# Exploring a minibinder's interface with a CHRD domain-containing protein

The starting design is a 70-residue minibinder with three helices. Its target is a CHRD domain-containing protein from Mucilaginibacter, and the sequence used may represent a single domain. Every structure and binding effect described here comes from prediction, not measurement.

Target sequence: MKKLKSAILLALIVATTGFSSCKKDSNGNTSGKGAATVKASLYGFDGTSGTTFSSTAAGIVKVGNMLTITAIKEGSKESITIVLQNVTGTGTFGLLQDNSAGHGAILSKDYTQPADGTLNYSTSLPSPTGVKGGGEVKITTLTSTTAEGTFYIVGHNSAGKDGFVENGTFSGKVN

Starting binder: MSLEEIKKELKEFAKKAIKVYNSKPKDERNNEPFLELLSLLPIVYSDGISEEDREEIIEMVKEEIEKIKQ

A model of the two together, with the target as the first chain:
């Protein structure tokens, strides 16, 4: 377990380093890349009041009954990644730490450094005060080609710091 | 690192994450390996990745995930 997790994290660092040098292919815009829109208020990352996360550099991917929602914030390295299991229609999906369905989310301050546990806040980790990670995703529209919904996220990093999402929304094409 | 090597690493990483998930008894499985796998997906939406390459990478990841359907 620990050894395999470490190898996975190290491989991510190498891959993300290569990606950060490819910025020249765009005129400074990430709009429309994944055919989805994700908006939210993020709290805790900078130790201040919430900041706006607004993204069209986002995608919704469904493989069987697994649904993922991924977004990066234009002009920063922040990202939101959500994974849901057993998605067969609209409904409410809890992200509570250790939920039996296998739902979860990661909030990143720098998606190019996924192996840095201090930059990445997960619903799989508790706070230093013992509060479990969690949140909720509500899917309000789901067809073979379209998904829409809302979410909130409670995540913690490896140092026990808090990261929150409030007023999250997603909408777009299902790939 | 080249785009092709990045695609290769993502595919190999997906296979390793699936192995970790499947290596546990069903009552001990959680979403951690998939969260770790899917933490790579933000990169495909970055400015350095073309739309064509993004679609190819997403399709490749979907194909790997489909191999583990329970």

The binder's second helix lies across the target's strands, where binder residues L35, L38, P42 and Y45 meet a surface that includes target residues V83, T68, T70 and I72. The third helix rests alongside, against the target's V61, V63 and M66. Parts of the first and second helices also touch the target's largely hydrophobic N-terminal stretch.

## Round 1: K to V at position 62

Relative to the starting design, K to V at position 62 is predicted to disfavor complex formation. The binder's K62, in the third helix, lies against the target's V61 and V63 and hydrogen bonds to the backbone of target N175. Lysine can do both because its long carbon chain ends in an amino group. Valine has neither the reach nor the donor, which may explain the loss, although the variant cannot be placed reliably. We keep lysine.

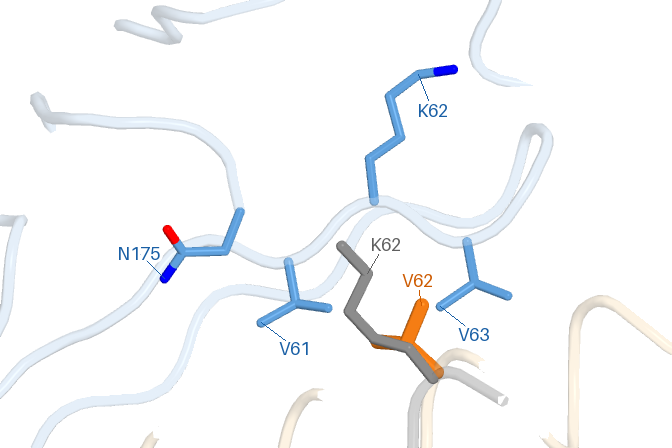
K to V at binder position 62, near target V61, K62, V63 and N175, with the old side chain gray, the new one orange and target residues blue. These views use one predicted model apiece and draw its polar contacts as dashes; a bond that most other predictions lack is treated as absent in the text.

## Round 2: Y to V at position 45

Predicted affinity declines sharply with Y to V at position 45. Near the end of the second helix, the binder's Y45 covers the target's G34, A57, A58, G59, T70 and I72. Glycines and alanines leave room for a broad ring to lie close to the backbone. Valine is probably too small to cover this patch, and no dependable binding arrangement emerges. Tyrosine stays.

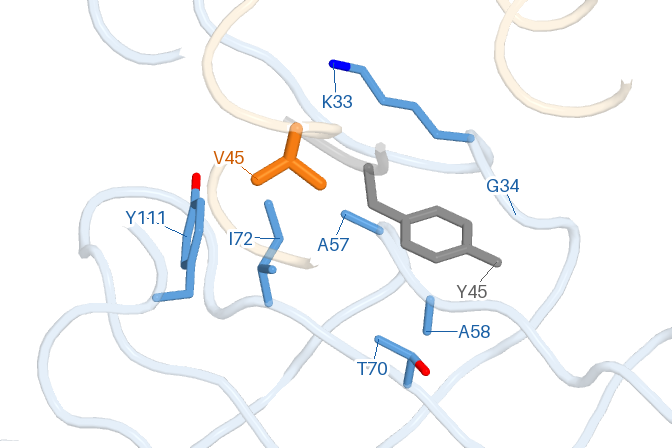
Y to V at position 45, with the variant overlaid on the earlier pose near target G34, A57, A58, T70 and I72.

## Round 3: L to P at position 38

With L to P at position 38, the modelled binder plausibly binds less well. Both residues contact the target's T68 and V83, but the binder shifts. Its N31, F34 and L35 lose touch with target G102, M66 and I106 respectively, while new contacts form with the target's N-terminal stretch. Proline lacks the backbone NH that a helix uses for hydrogen bonding, so it may distort the second helix and unsettle its neighbors. The change is dropped.

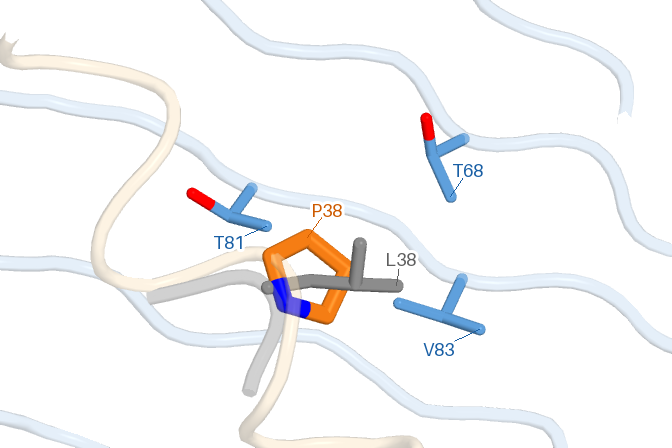
L to P at position 38, beside target T68, T81 and V83.

## Round 4: Y to F at position 45 and K to E at position 69

Together, Y to F at position 45 and K to E at position 69 compute as negative for binding. Phenylalanine keeps the ring that covers the target's glycine and alanine patch but removes the hydroxyl. The binder's K69, on its tail, has no lasting target contact to begin with. The variant's placement is uncertain, and either the missing hydroxyl or the charge reversal could be responsible. Neither change is kept.

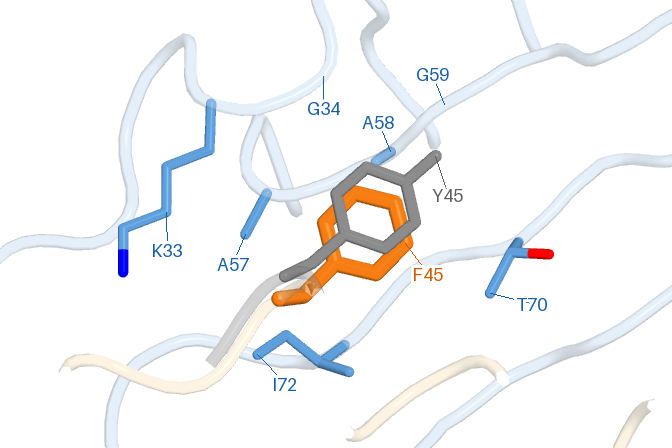
Y to F at position 45, with the variant superimposed on the earlier pose near target A57, A58, G59, T70 and I72.

## Round 5: L to K at position 41

For L to K at position 41, the predicted verdict is unfavorable. The binder's L41, in the second helix, only grazes the target's T70, yet the lysine variant has no convincing docked position. So light a contact does not explain the result. A charge may be awkward at the edge of the interface, or leucine may support the binder's own fold. L41 remains.

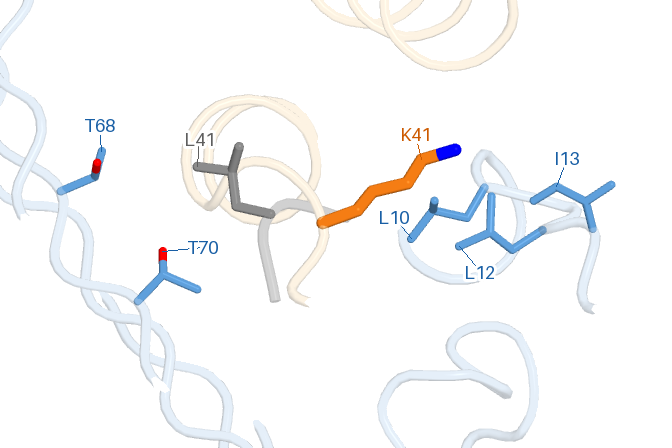
L to K at position 41, with target L10, L12, I13, T68 and T70.

## Round 6: I to L at position 43 and G to W at position 48

Combining I to L at position 43 with G to W at position 48 is predicted to strongly disfavor the complex. The binder's I43 rests on target T16 and Y111, while G48, in the loop after the second helix, merely brushes target K23. Leucine reshapes a hydrophobic contact, and tryptophan adds bulk where the loop may need glycine's flexibility. With two changes and no reliable pose, we cannot assign the blame. Both are discarded.

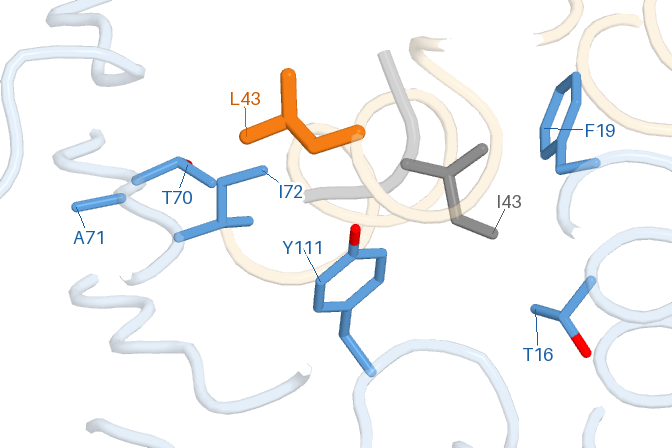
I to L at position 43, with the variant overlaid on the earlier pose near target T16, F19, T70, I72 and Y111.

## Round 7: F to Y at position 34 and Y to R at position 45

Expected affinity falls steeply with F to Y at position 34 and Y to R at position 45. The binder's F34 sits against target M66, and tyrosine adds a polar group to that nonpolar pairing. Arginine puts a flexible, charged chain where Y45 covers a mostly nonpolar patch. How this variant would sit is unclear, and both changes are set aside. Every variant lacking Y45 has fared worse, though only the valine round isolates that position.

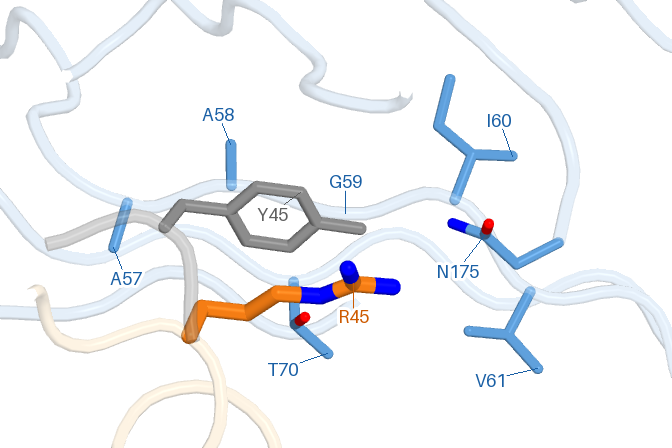
Y to R at position 45, near target A57, A58, G59, V61 and T70.

## Round 8: L to P at position 35

After L to P at position 35, binding is plausibly weaker in the prediction. The binder's L35 reaches from the second helix to target V83, G104, A105 and I106, a good match for a hydrophobic side chain. Proline shortens that reach and may disturb the helix, though the modelled complex is too uncertain to show which matters. We retain leucine.

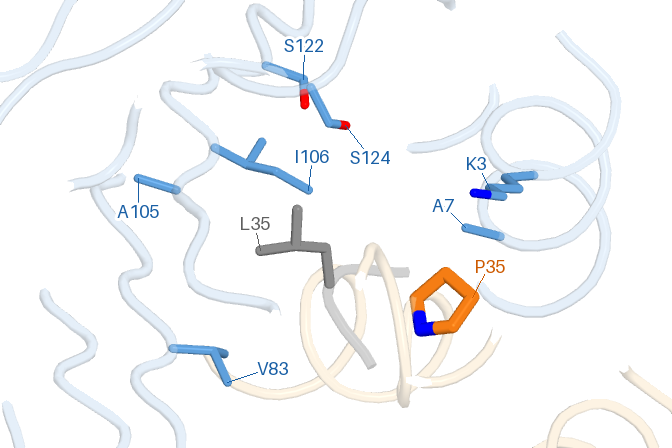
L to P at position 35, with target residues including V83, A105 and I106.

## Round 9: E to K at position 32 and E to D at position 66

The computed outcome of E to K at position 32 with E to D at position 66 is roughly flat. The binder's E32 forms a salt bridge with target K5, whereas K32 finds no steady partner. In the third helix, the shorter D66 only skims target V63, which E66 rests against. The binder also shifts, losing contacts with target L12 and T16. These interactions appear dispensable, unless opposing effects cancel. The starting design is still the best design so far.

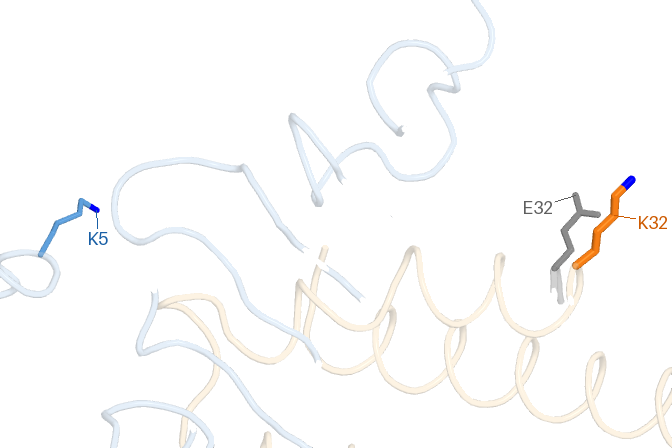
E to K at position 32, beside target K5.

## Round 10: F to R at position 13 and S to A at position 46

For F to R at position 13 with S to A at position 46, the predicted verdict is strongly favorable. In the first helix, the binder's F13 contacts target I8 and L12, while R13 leaves them and only lightly meets target P114. Just past the second helix, A46 keeps the contact S46 makes with target Y111, but loses its backbone hydrogen bond to target K33.

As the pose shifts, binder L38 gains target T81 and binder S39 gains target P114. The binder also gives up the N31 hydrogen bond to target Q85, the E32 salt bridge and the L35 contact with target G104. Removing F13 may free it from the N-terminal stretch, or alanine may suit the aromatic Y111 better. The effects cannot be separated, and both changes carry forward into the new best design so far.

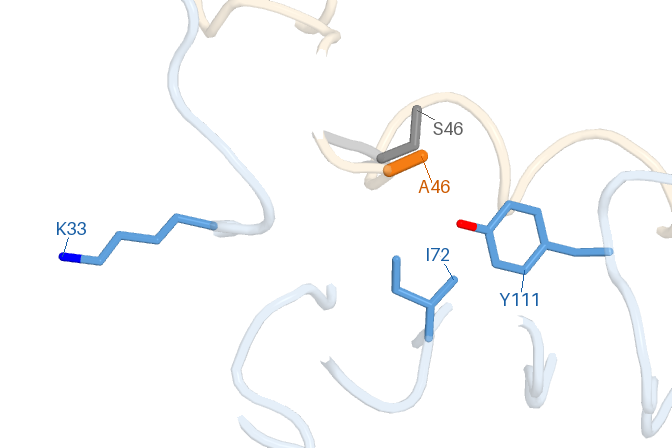
S to A at position 46, near target K33, I72 and Y111.

## Round 11: L to I at position 41 and G to L at position 48

Against the best design so far, L to I at position 41 with G to L at position 48 seems to disfavor the complex heavily in the prediction. The binder's L41 only grazes target T68 and T70, G48 has no persistent partner, and the variant has no trustworthy pose. Direct contacts offer little explanation. Both variants replacing G48 fare badly, which hints that the loop needs glycine, but each includes another change, and position 41 has also proved sensitive. Neither change survives.

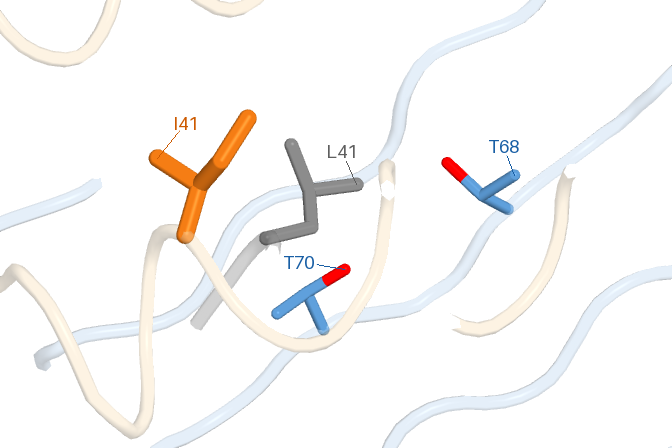
L to I at position 41, with the variant laid over the earlier pose near target T68 and T70.

## Round 12: N to V at position 31

Predicted affinity improves with N to V at position 31. In the loop before the second helix, the binder's N31 touches target G102 and hydrogen bonds to target S124. V31 instead nestles against target V83, Q85, G102 and H103, with a hydrogen bond between its backbone and that of G102.

The binder shifts so that its Y21 meets target M66 and hydrogen bonds to target Q85. Binder R29 gains a backbone hydrogen bond to Q85, while R54 loses its bond to the target's K33 backbone. A compact nonpolar side chain probably seats this loop more snugly. V31 joins R13 and A46 in the best design so far.

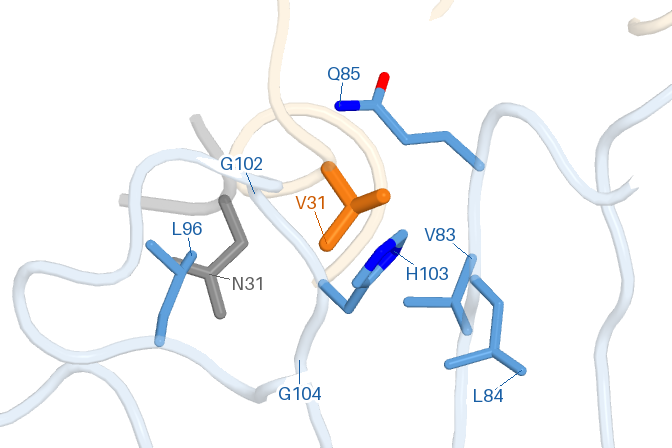
N to V at position 31, among target V83, Q85, G102, H103 and G104.

## Round 13: I to V at position 65

With I to V at position 65, the binder is expected to bind about as well as before. Despite a shift in pose, this third-helix residue still contacts target V63 and M66. Valine is likewise branched and hydrophobic, so isoleucine's extra carbon seems unnecessary here. With no clear gain, I65 stays.

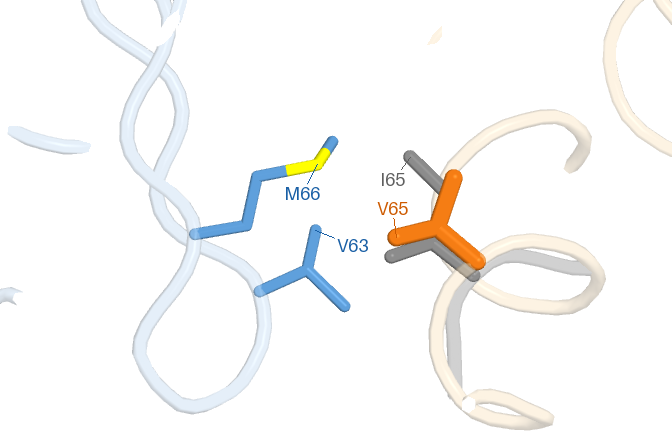
I to V at position 65, against target V63 and M66.

## Round 14: P to A at position 42

The computed effect of P to A at position 42 is negative for binding. The binder's P42 sits against target T70, S79 and Y111. The variant adopts a different pose altogether, with A42 on target V83. Although proline often disrupts helices, here its ring may fit the surface or shape the second helix so that its neighbors line up. We keep proline.

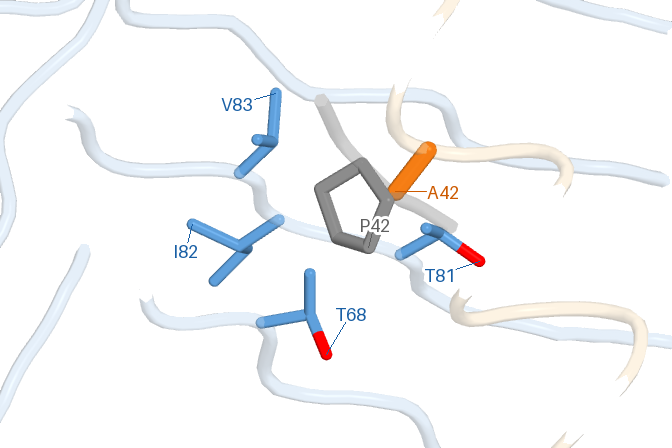
P to A at position 42, with the old binder overlaid on the new pose near target T68, T81, I82 and V83.

## Round 15: K to M at position 16 and I to E at position 65

For K to M at position 16 with I to E at position 65, the predicted verdict is strongly unfavorable. Position 16, in the first helix, has no stable target contact either way. E65 still meets target V63 and M66, but now brings a charge to those nonpolar side chains. The binder shifts and loses the Y21 and R29 interactions gained in round 12, although V31 picks up target G104 and R54 regains its K33 bond. Since valine is tolerated at position 65, the charge is a likely culprit, but M16 could contribute. Both changes are dropped.

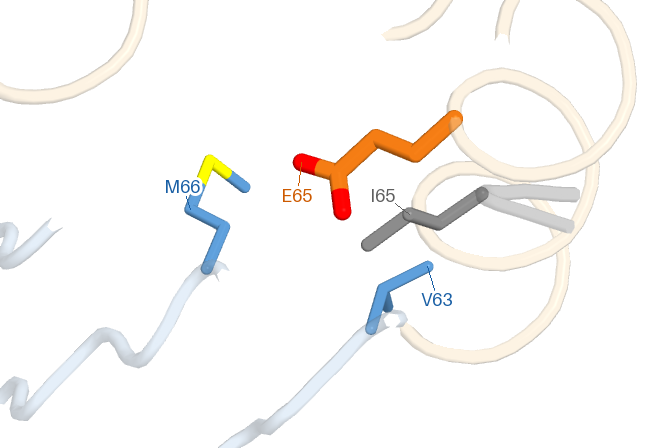
I to E at position 65, against target V63 and M66.

## The best design

The round 12 design comes out on top, carrying F to R at position 13, N to V at position 31 and S to A at position 46. It is predicted to bind far better than the start, and its interface is modelled with confidence.

Final binder: MSLEEIKKELKERAKKAIKVYNSKPKDERNVEPFLELLSLLPIVYADGISEEDREEIIEMVKEEIEKIKQ

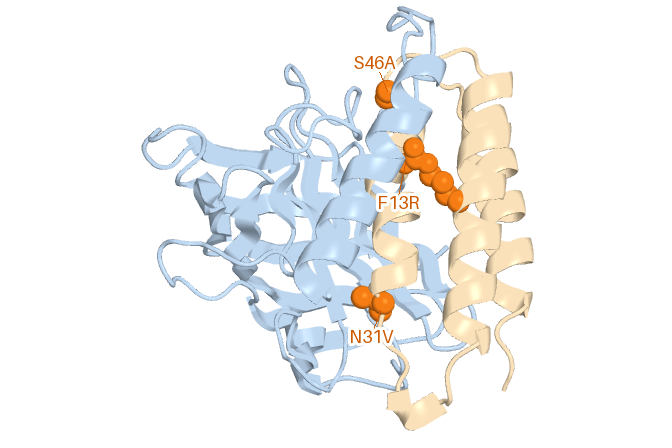
The final complex, with the target pale blue, the binder pale orange and side chains that differ from the start as orange spheres.

## What this target wants from a binder

The predictions favor a largely nonpolar second helix laid across the target's strands. Keep binder Y45 over the glycine and alanine patch, P42 against target T70, S79 and Y111, and leucines at 35 and 38 by target I106 and V83. At binder position 31, they favor compact, hydrophobic valine, with its backbone bonded to target G102. Along the third helix, they favor lysine at 62, reaching target N175, and isoleucine or valine at 65 against target V63 and M66. R13 and A46 are supported as a pair.

The predictions argue against shrinking Y45, putting proline at 35 or 38, and placing lysine at 41. More tentatively, avoid a charge at 65 or a bulky replacement for G48. Contacts with the target's N-terminal stretch appear expendable, as the best design does without them.